Point mutations in a minibinder against an SGNH hydrolase-type esterase domain-containing protein

Target sequence: MLECLILGDSIARGTGRAVNALYDPGCDVQAEQSASTERILAWQKPAKYYGTIIVAVGSNDAAGRRLSDRLARLRRGLATRKVVWLLPYARPQAYAVRSIAVRYGDRVIDLATFRSRDRVHPASYGDIANALFE

Starting binder sequence: NHGDYRKMNAAELLAFLEDFRRENPDLSPPARRLINLMIQMLREEAAGTLPGAPTTPQEKADFLEHMQIMADMLFDIVDEDRARQ

Predicted starting complex, target first:
Amino acid sequence: MLECLILGDSIARGTGRAVNALYDPGCDVQAEQSASTERILAWQKPAKYYGTIIVAVGSNDAAGRRLSDRLARLRRGLATRKVVWLLPYARPQAYAVRSIAVRYGDRVIDLATFRSRDRVHPASYGDIANALFE
Amino acid sequence: NHGDYRKMNAAELLAFLEDFRRENPDLSPPARRLINLMIQMLREEAAGTLPGAPTTPQEKADFLEHMQIMADMLFDIVDEDRARQ
Repeated sequence: MLECLILGDSIARGTGRAVNALYDPGCDVQAEQSASTERILAWQKPAKYYGTIIVAVGSNDAAGRRLSDRLARLRRGLATRKVVWLLPYARPQAYAVRSIAVRYGDRVIDLATFRSRDRVHPASYGDIANALFE
Repeated sequence: NHGDYRKMNAAELLAFLEDFRRENPDLSPPARRLINLMIQMLREEAAGTLPGAPTTPQEKADFLEHMQIMADMLFDIVDEDRARQ
């Protein structure tokens, strides 16, 4: 059991499918296609404790201060020992996510280092899953 | 009061942050990580080596706006740290 949660938008969904194809049991997945950070903040907090939370957000957000504020609020609400952020391909949003990750000493995987299908989604979620648990 | 960094261009902000880091060797880990990232990004942008570097005037304005948001975050952390001491 990986004792992990994959949280976020369609990228979290695709990553979760790939992780759970490689591991049994894999991670729990709380994901919604096209979810903004504001939408994810409105979700009910998980009742279960996770040692690792993997977060994929930002692709469905406008860049700017509101995104940064919402990301900070999201991060403060995560009760975990380890956070891994998947940076979106879009650079302004990636900068915002990276700044929160760096502030909290979290791990970062930048999706832009992986080939994209459409400049939003990775071409291979298997490659992302391998990077998370290598 | 940390000066008027919100009115600075990218080059001015870089110099300001380099000075601030030098004058404040005992920054907390979050503040140190953040100022180090900001300095790295500003240096890479100036050298033309920032991956996905801004090229249009709007992209450059967006980059500077983000650096100013990071500076706000940095100095909020610094102020909080000092209030606890």

The target is an SGNH hydrolase-type esterase domain-containing protein from Pseudomonadota, and the sequence shown may be one domain of it. The 85-residue binder lies against the target helix carrying Y95, S99, V102 and R103, and extends to target G64 and R65 nearby. At the start, binder helix 2 contributes R33, L37 and M41 to the interface, and helix 3 contributes F63, H66, I69, M70, D72, M73 and I77.

All structures and binding effects described here are computed predictions, and none has been measured. Each mutant carries one binder mutation and is compared with the parent, the best design up to that point. The parent stays the same unless a mutation is said to be retained.

(1) I77T replaces a helix 3 isoleucine that rests against target R103 with a smaller, polar residue. Predicted binding is reduced. T77 only grazes R103. An arginine offers a stretch of nonpolar carbons below its charged tip, and isoleucine probably covers that stretch better than threonine does.

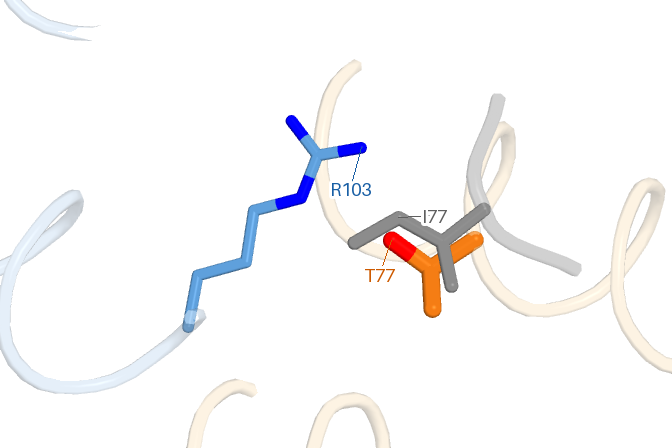
I77T beside target R103, with the old side chain in gray, the new one in orange and target residues in blue. Here and below, any dashes link polar atoms that lie close in one sampled model; only those that persist from model to model count as bonds in the text.

(2) R33K exchanges one positive residue for another in helix 2, where the arginine hydrogen-bonds to the backbone of target V102 and R103 and lies against V102 and G105. Predicted affinity falls sharply. The mutant cannot be placed reliably on the target, so its contacts are unknown. Backbone carbonyls are typically exposed at the end of a helix, and the broad guanidinium group of arginine may bridge them in a way that lysine's single amine cannot.

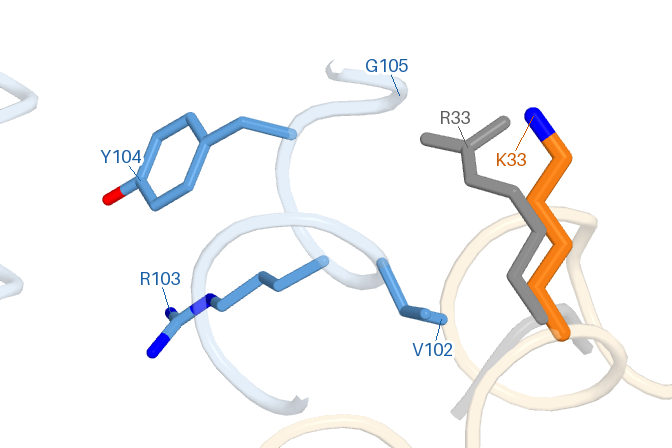
R33K with target V102, R103, Y104 and G105.

(3) P51L alters the loop between binder helices 2 and 3, at a proline in marginal contact with target R91 and Y95. The mutation is predicted to boost binding and is retained. L51 settles against target A112 and T113, suggesting that a larger aliphatic side chain extends the interface to a patch beyond the reach of proline.

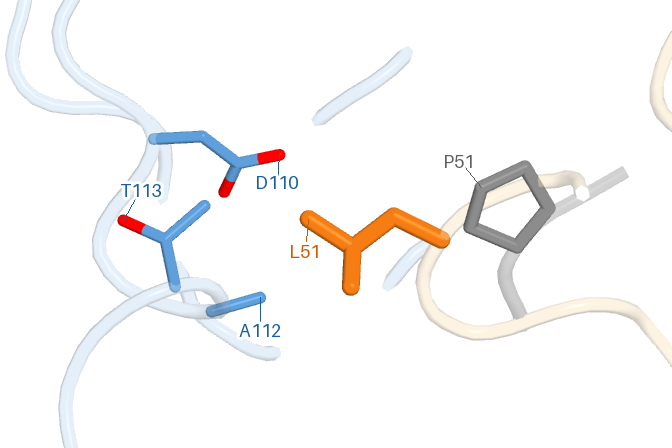
P51L with target D110, A112 and T113.

(4) I77Y puts an aromatic ring in place of the helix 3 isoleucine that contacts target R103. The mutant ranks far worse than the parent. Y77 still meets R103, but binder M73, one turn away, loses its contacts with target I100 and R103. The ring appears to be accommodated at the expense of its neighbour's packing.

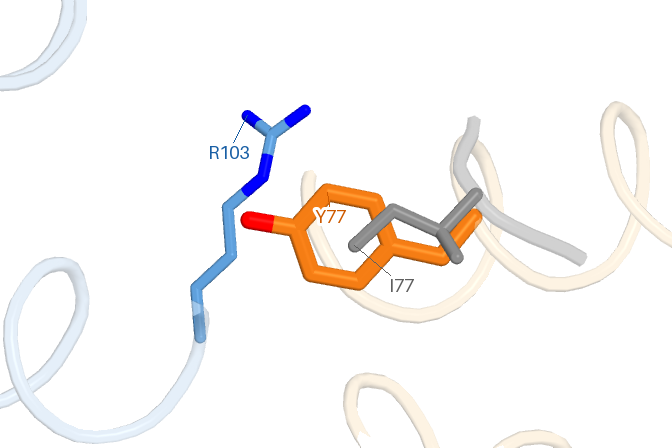
I77Y next to target R103.

(5) F63L substitutes leucine for a helix 3 phenylalanine that leans on target Y95. Predicted binding is essentially unchanged, and the parent keeps F63. Leucine also contacts Y95, which suggests that hydrophobic surface is sufficient here without an aromatic ring.

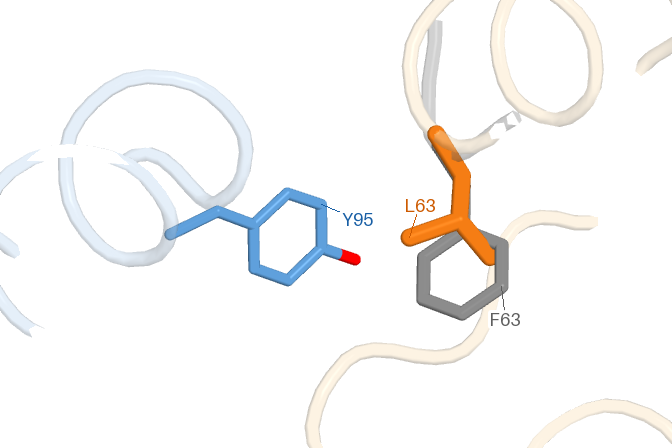
F63L next to target Y95.

(6) F63E introduces a negative charge at the same position, in place of the ring facing target Y95. This mutation is predicted to diminish binding greatly. E63 makes little contact with the tyrosine. The likely costs are the lost hydrophobic packing and the partial removal of water from a carboxylate that gains no partner in return.

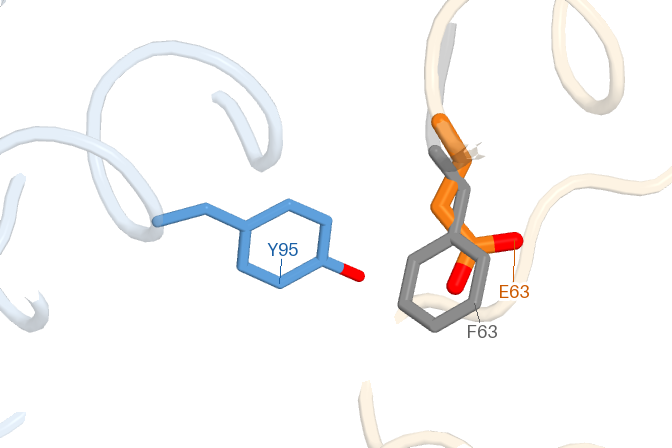
F63E next to target Y95.

(7) D62P changes a helix 3 aspartate that has no persistent contact with the target. Predicted affinity falls. Proline forms no lasting contact either, so the cause probably lies within the binder. Lacking a backbone amide hydrogen, proline tends to distort helices, and this helix carries much of the interface.

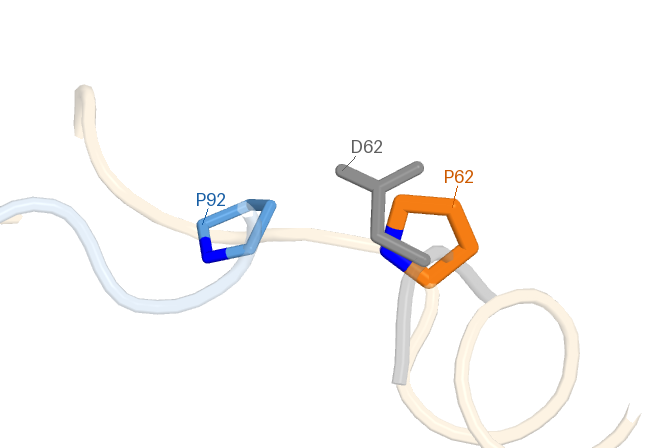
D62P with target P92.

(8) A53N places a polar amide in the binder loop, at an alanine with no stable target contact. Predicted binding is improved, and the mutation joins P51L in the parent. N53 does not engage the target itself, but binder L50 now rests on target Y95. The benefit may be indirect, with asparagine favoring a loop conformation that presents L50 to the tyrosine.

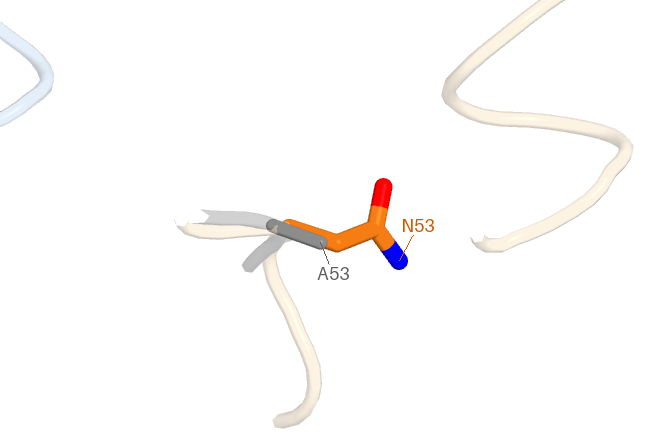
A53N, with no target residue near enough to be drawn.

(9) L51A trims the loop leucine, which in the current parent lies against target D110 and A112, to a methyl group. The mutant ranks worse. A51 merely brushes target R91 and D110. This suggests that the earlier gain at position 51 owes something to the bulk of leucine, beyond the removal of proline.

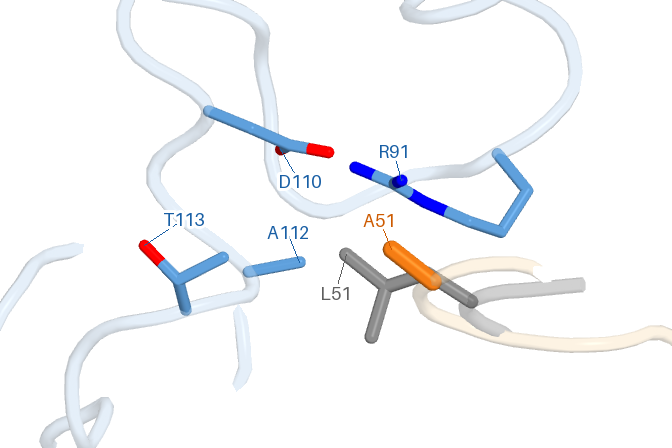
L51A with target R91, D110, A112 and T113.

(10) L50V shortens the adjacent loop leucine, which contacts target Y95. Predicted binding is reduced. V50 has no consistent contact with the target, presumably because valine, though also hydrophobic, cannot span the distance from the loop to the tyrosine.

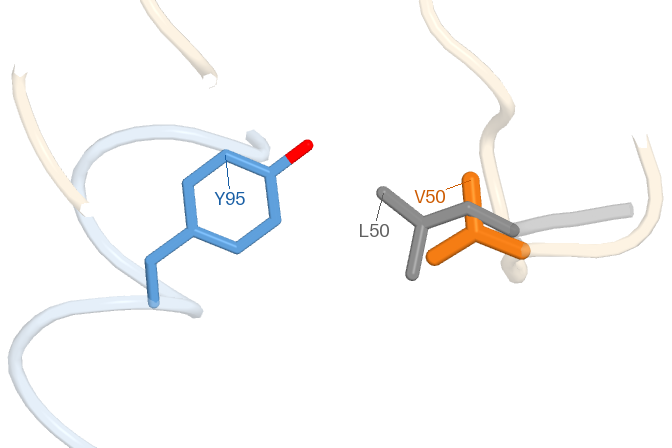
L50V with target Y95.

(11) I77K replaces the helix 3 isoleucine on target R103 with a flexible, positively charged residue. The mutation is predicted to diminish binding. K77 scarcely meets R103, although binder M73 gains a contact with target S99. Poorer nonpolar packing is a plausible cause, perhaps compounded by repulsion between lysine and arginine.

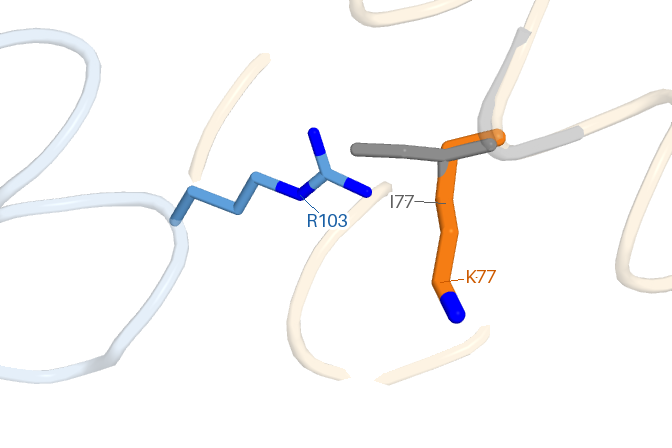
I77K next to target R103.

(12) M73Y enlarges the helix 3 methionine that fits against target I100 and R103. Predicted affinity falls. The tyrosine takes different partners on the target, lying against S68, hydrogen-bonding to the backbone of S68 and D69, and also bonding to the D69 side chain. These polar interactions must compete with water, and they apparently do not repay the loss of methionine's packing.

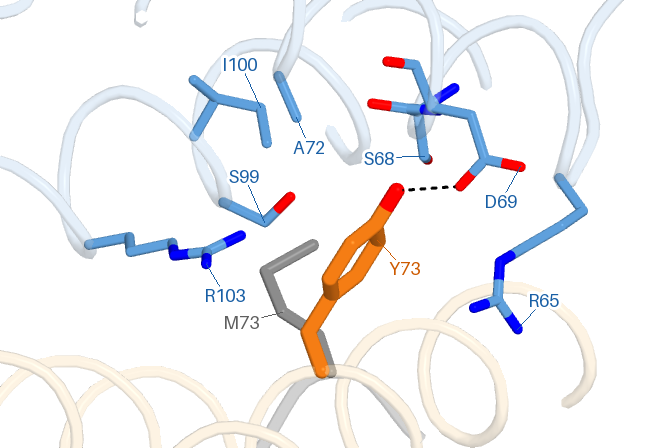
M73Y among target residues including S68, D69, I100 and R103.

(13) F63W installs a larger aromatic group in helix 3, where phenylalanine contacts target Y95. The mutant ranks worse than the parent. W63 maintains the contact, but binder L50 loses its own with Y95. The indole may be too bulky for the space that several binder side chains share around this tyrosine.

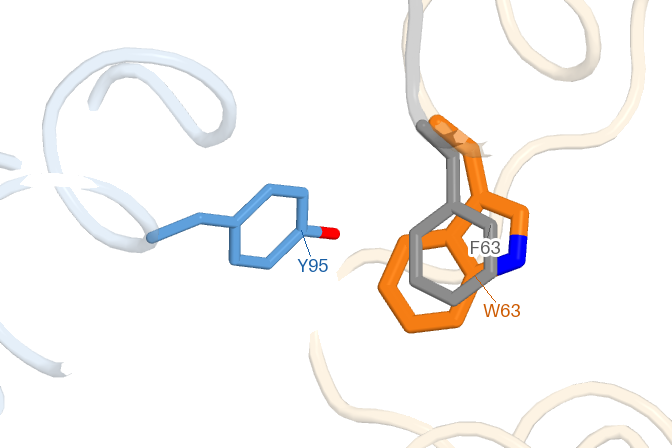
F63W next to target Y95.

(14) H66E puts an acidic residue in place of a helix 3 histidine, which in the current parent touches target A63, P92 and Y95. Predicted affinity rises, and the mutation is retained alongside P51L and A53N. E66 stays against P92 and Y95 and forms a hydrogen bond to the backbone of target G64, while binder M70 gains a contact with Y95. Glutamate seems to suit both parts of this site, its methylenes lying on the rings and its carboxylate accepting a bond from a backbone amide in the target loop.

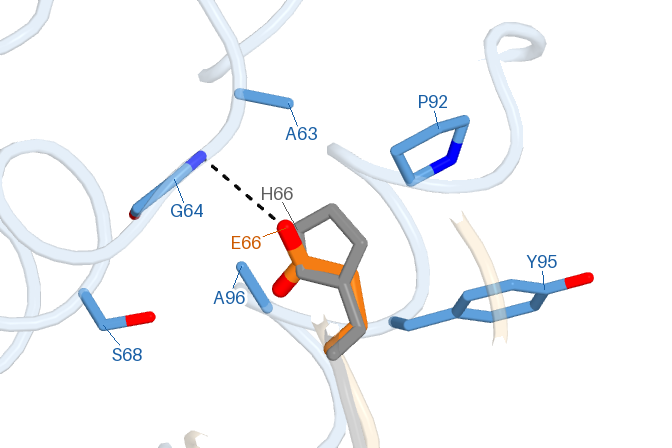
H66E with target A63, G64, S68, P92, Y95 and A96.

(15) L51I moves the branch point of the loop side chain that contacts target D110 and A112. The mutant ranks about level with the parent, so L51 stays. I51 makes only glancing contacts with target R91, Y95, D110, A112 and T113. These do not readily explain the tie, although aliphatic bulk in this region may matter more than an exact fit.

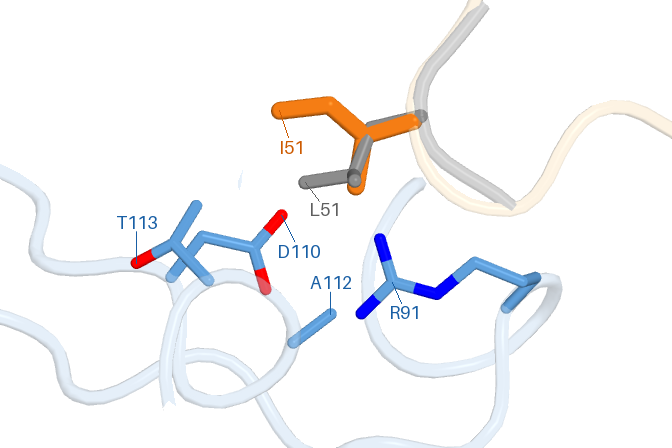
L51I with target R91, D110, A112 and T113.

(16) F63M exchanges the helix 3 ring on target Y95 for a flexible, nonpolar chain. Predicted binding is about the same, and F63 remains. M63 contacts Y95, consistent with a need for hydrophobic surface of moderate size. Binder L50 loses its contact with Y95 here too, so that loss alone is unlikely to explain the result for F63W.

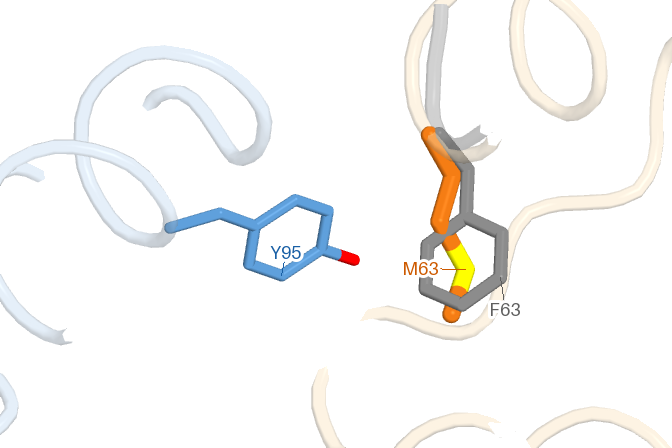
F63M next to target Y95.

(17) E66D removes a methylene from the helix 3 glutamate, which bonds to the target G64 backbone and lies against P92 and Y95. Predicted binding is greatly reduced. D66 still touches P92 and Y95, but the hydrogen bond is gone. Elsewhere, binder L50 leaves target Y95 and binder M73 picks up target S99. Aspartate is probably too short to reach G64, leaving its charge at the interface without that partner.

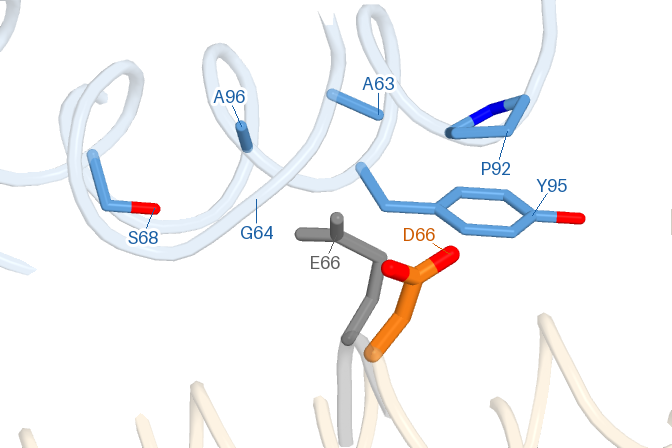
E66D with target A63, G64, S68, P92, Y95 and A96.

(18) D72S neutralizes a helix 3 aspartate that sits against target R65 and forms a salt bridge with it. Predicted affinity holds roughly steady, and the parent keeps D72. S72 hydrogen-bonds to R65. A neutral acceptor seems adequate here, perhaps because surrounding water limits the value of the charge pair.

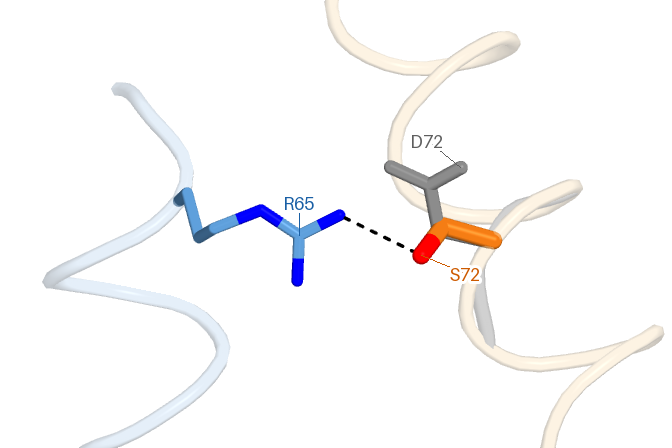
D72S next to target R65.

(19) F63L again replaces the helix 3 phenylalanine on target Y95, now in a parent that has acquired A53N and H66E. Predicted binding is effectively unchanged, and the mutation is not retained. L63 contacts Y95, and binder D62 gains a contact with target P92 to no evident advantage. Leucine appears to supply enough hydrophobic surface in both backgrounds.

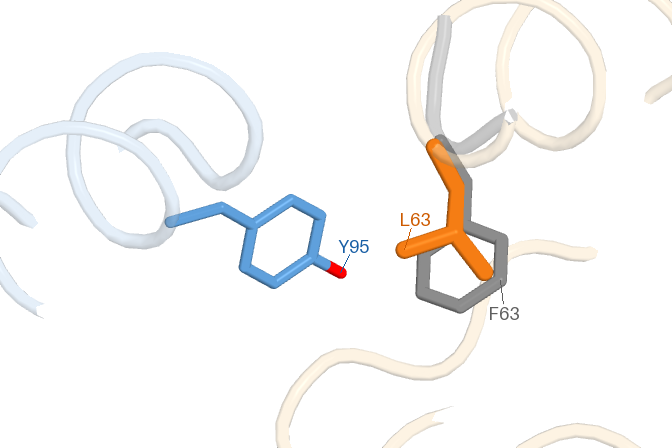
F63L with target Y95.

The best design overall is mutant 14, which carries P51L, A53N and H66E. It ranks far better than the starting binder, and its interface is predicted with confidence.

Final binder sequence: NHGDYRKMNAAELLAFLEDFRRENPDLSPPARRLINLMIQMLREEAAGTLLGNPTTPQEKADFLEEMQIMADMLFDIVDEDRARQ

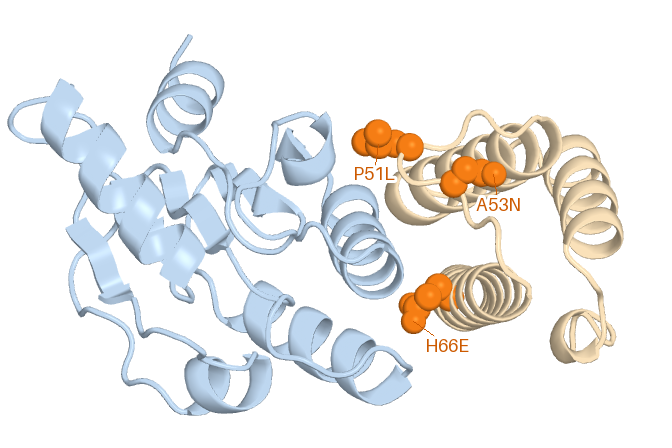
The final complex, with the target in pale blue, the binder in pale orange and the side chains that differ from the start as orange spheres.

The predictions favor a binder that surrounds target Y95 with nonpolar surface and hydrogen-bonds to the target backbone on either side of the site. Binder R33 supplies the bonds to target V102 and R103, and binder E66 the bond to target G64. Shape and reach appear essential at both positions, since R33K and E66D preserve charge yet carry large predicted penalties.

Around target Y95 lie binder M41, L50, F63, E66 and M70. At position 63 the predictions favor phenylalanine, leucine and methionine about equally, and disfavor tryptophan and especially glutamate. In the binder loop, they favor leucine over valine at 50, leucine or isoleucine at 51 near target D110 and A112, and asparagine over alanine at 53, probably for its effect on loop shape.

Against target I100 and R103, the preferred binder residues are methionine at 73 and isoleucine at 77. Opposite target R65, binder position 72 accepts aspartate or serine. Binder P30, L34, L37 and I69 also line the modelled interface, but like M41 and M70 they are not varied, so their preferences are unknown. Overall, the predictions favor keeping R33 and E66 and closely fitting nonpolar side chains, while avoiding shortened residues at 50 and 51, tyrosine at 73 or 77, polar or positive residues at 77, and proline at 62 within helix 3.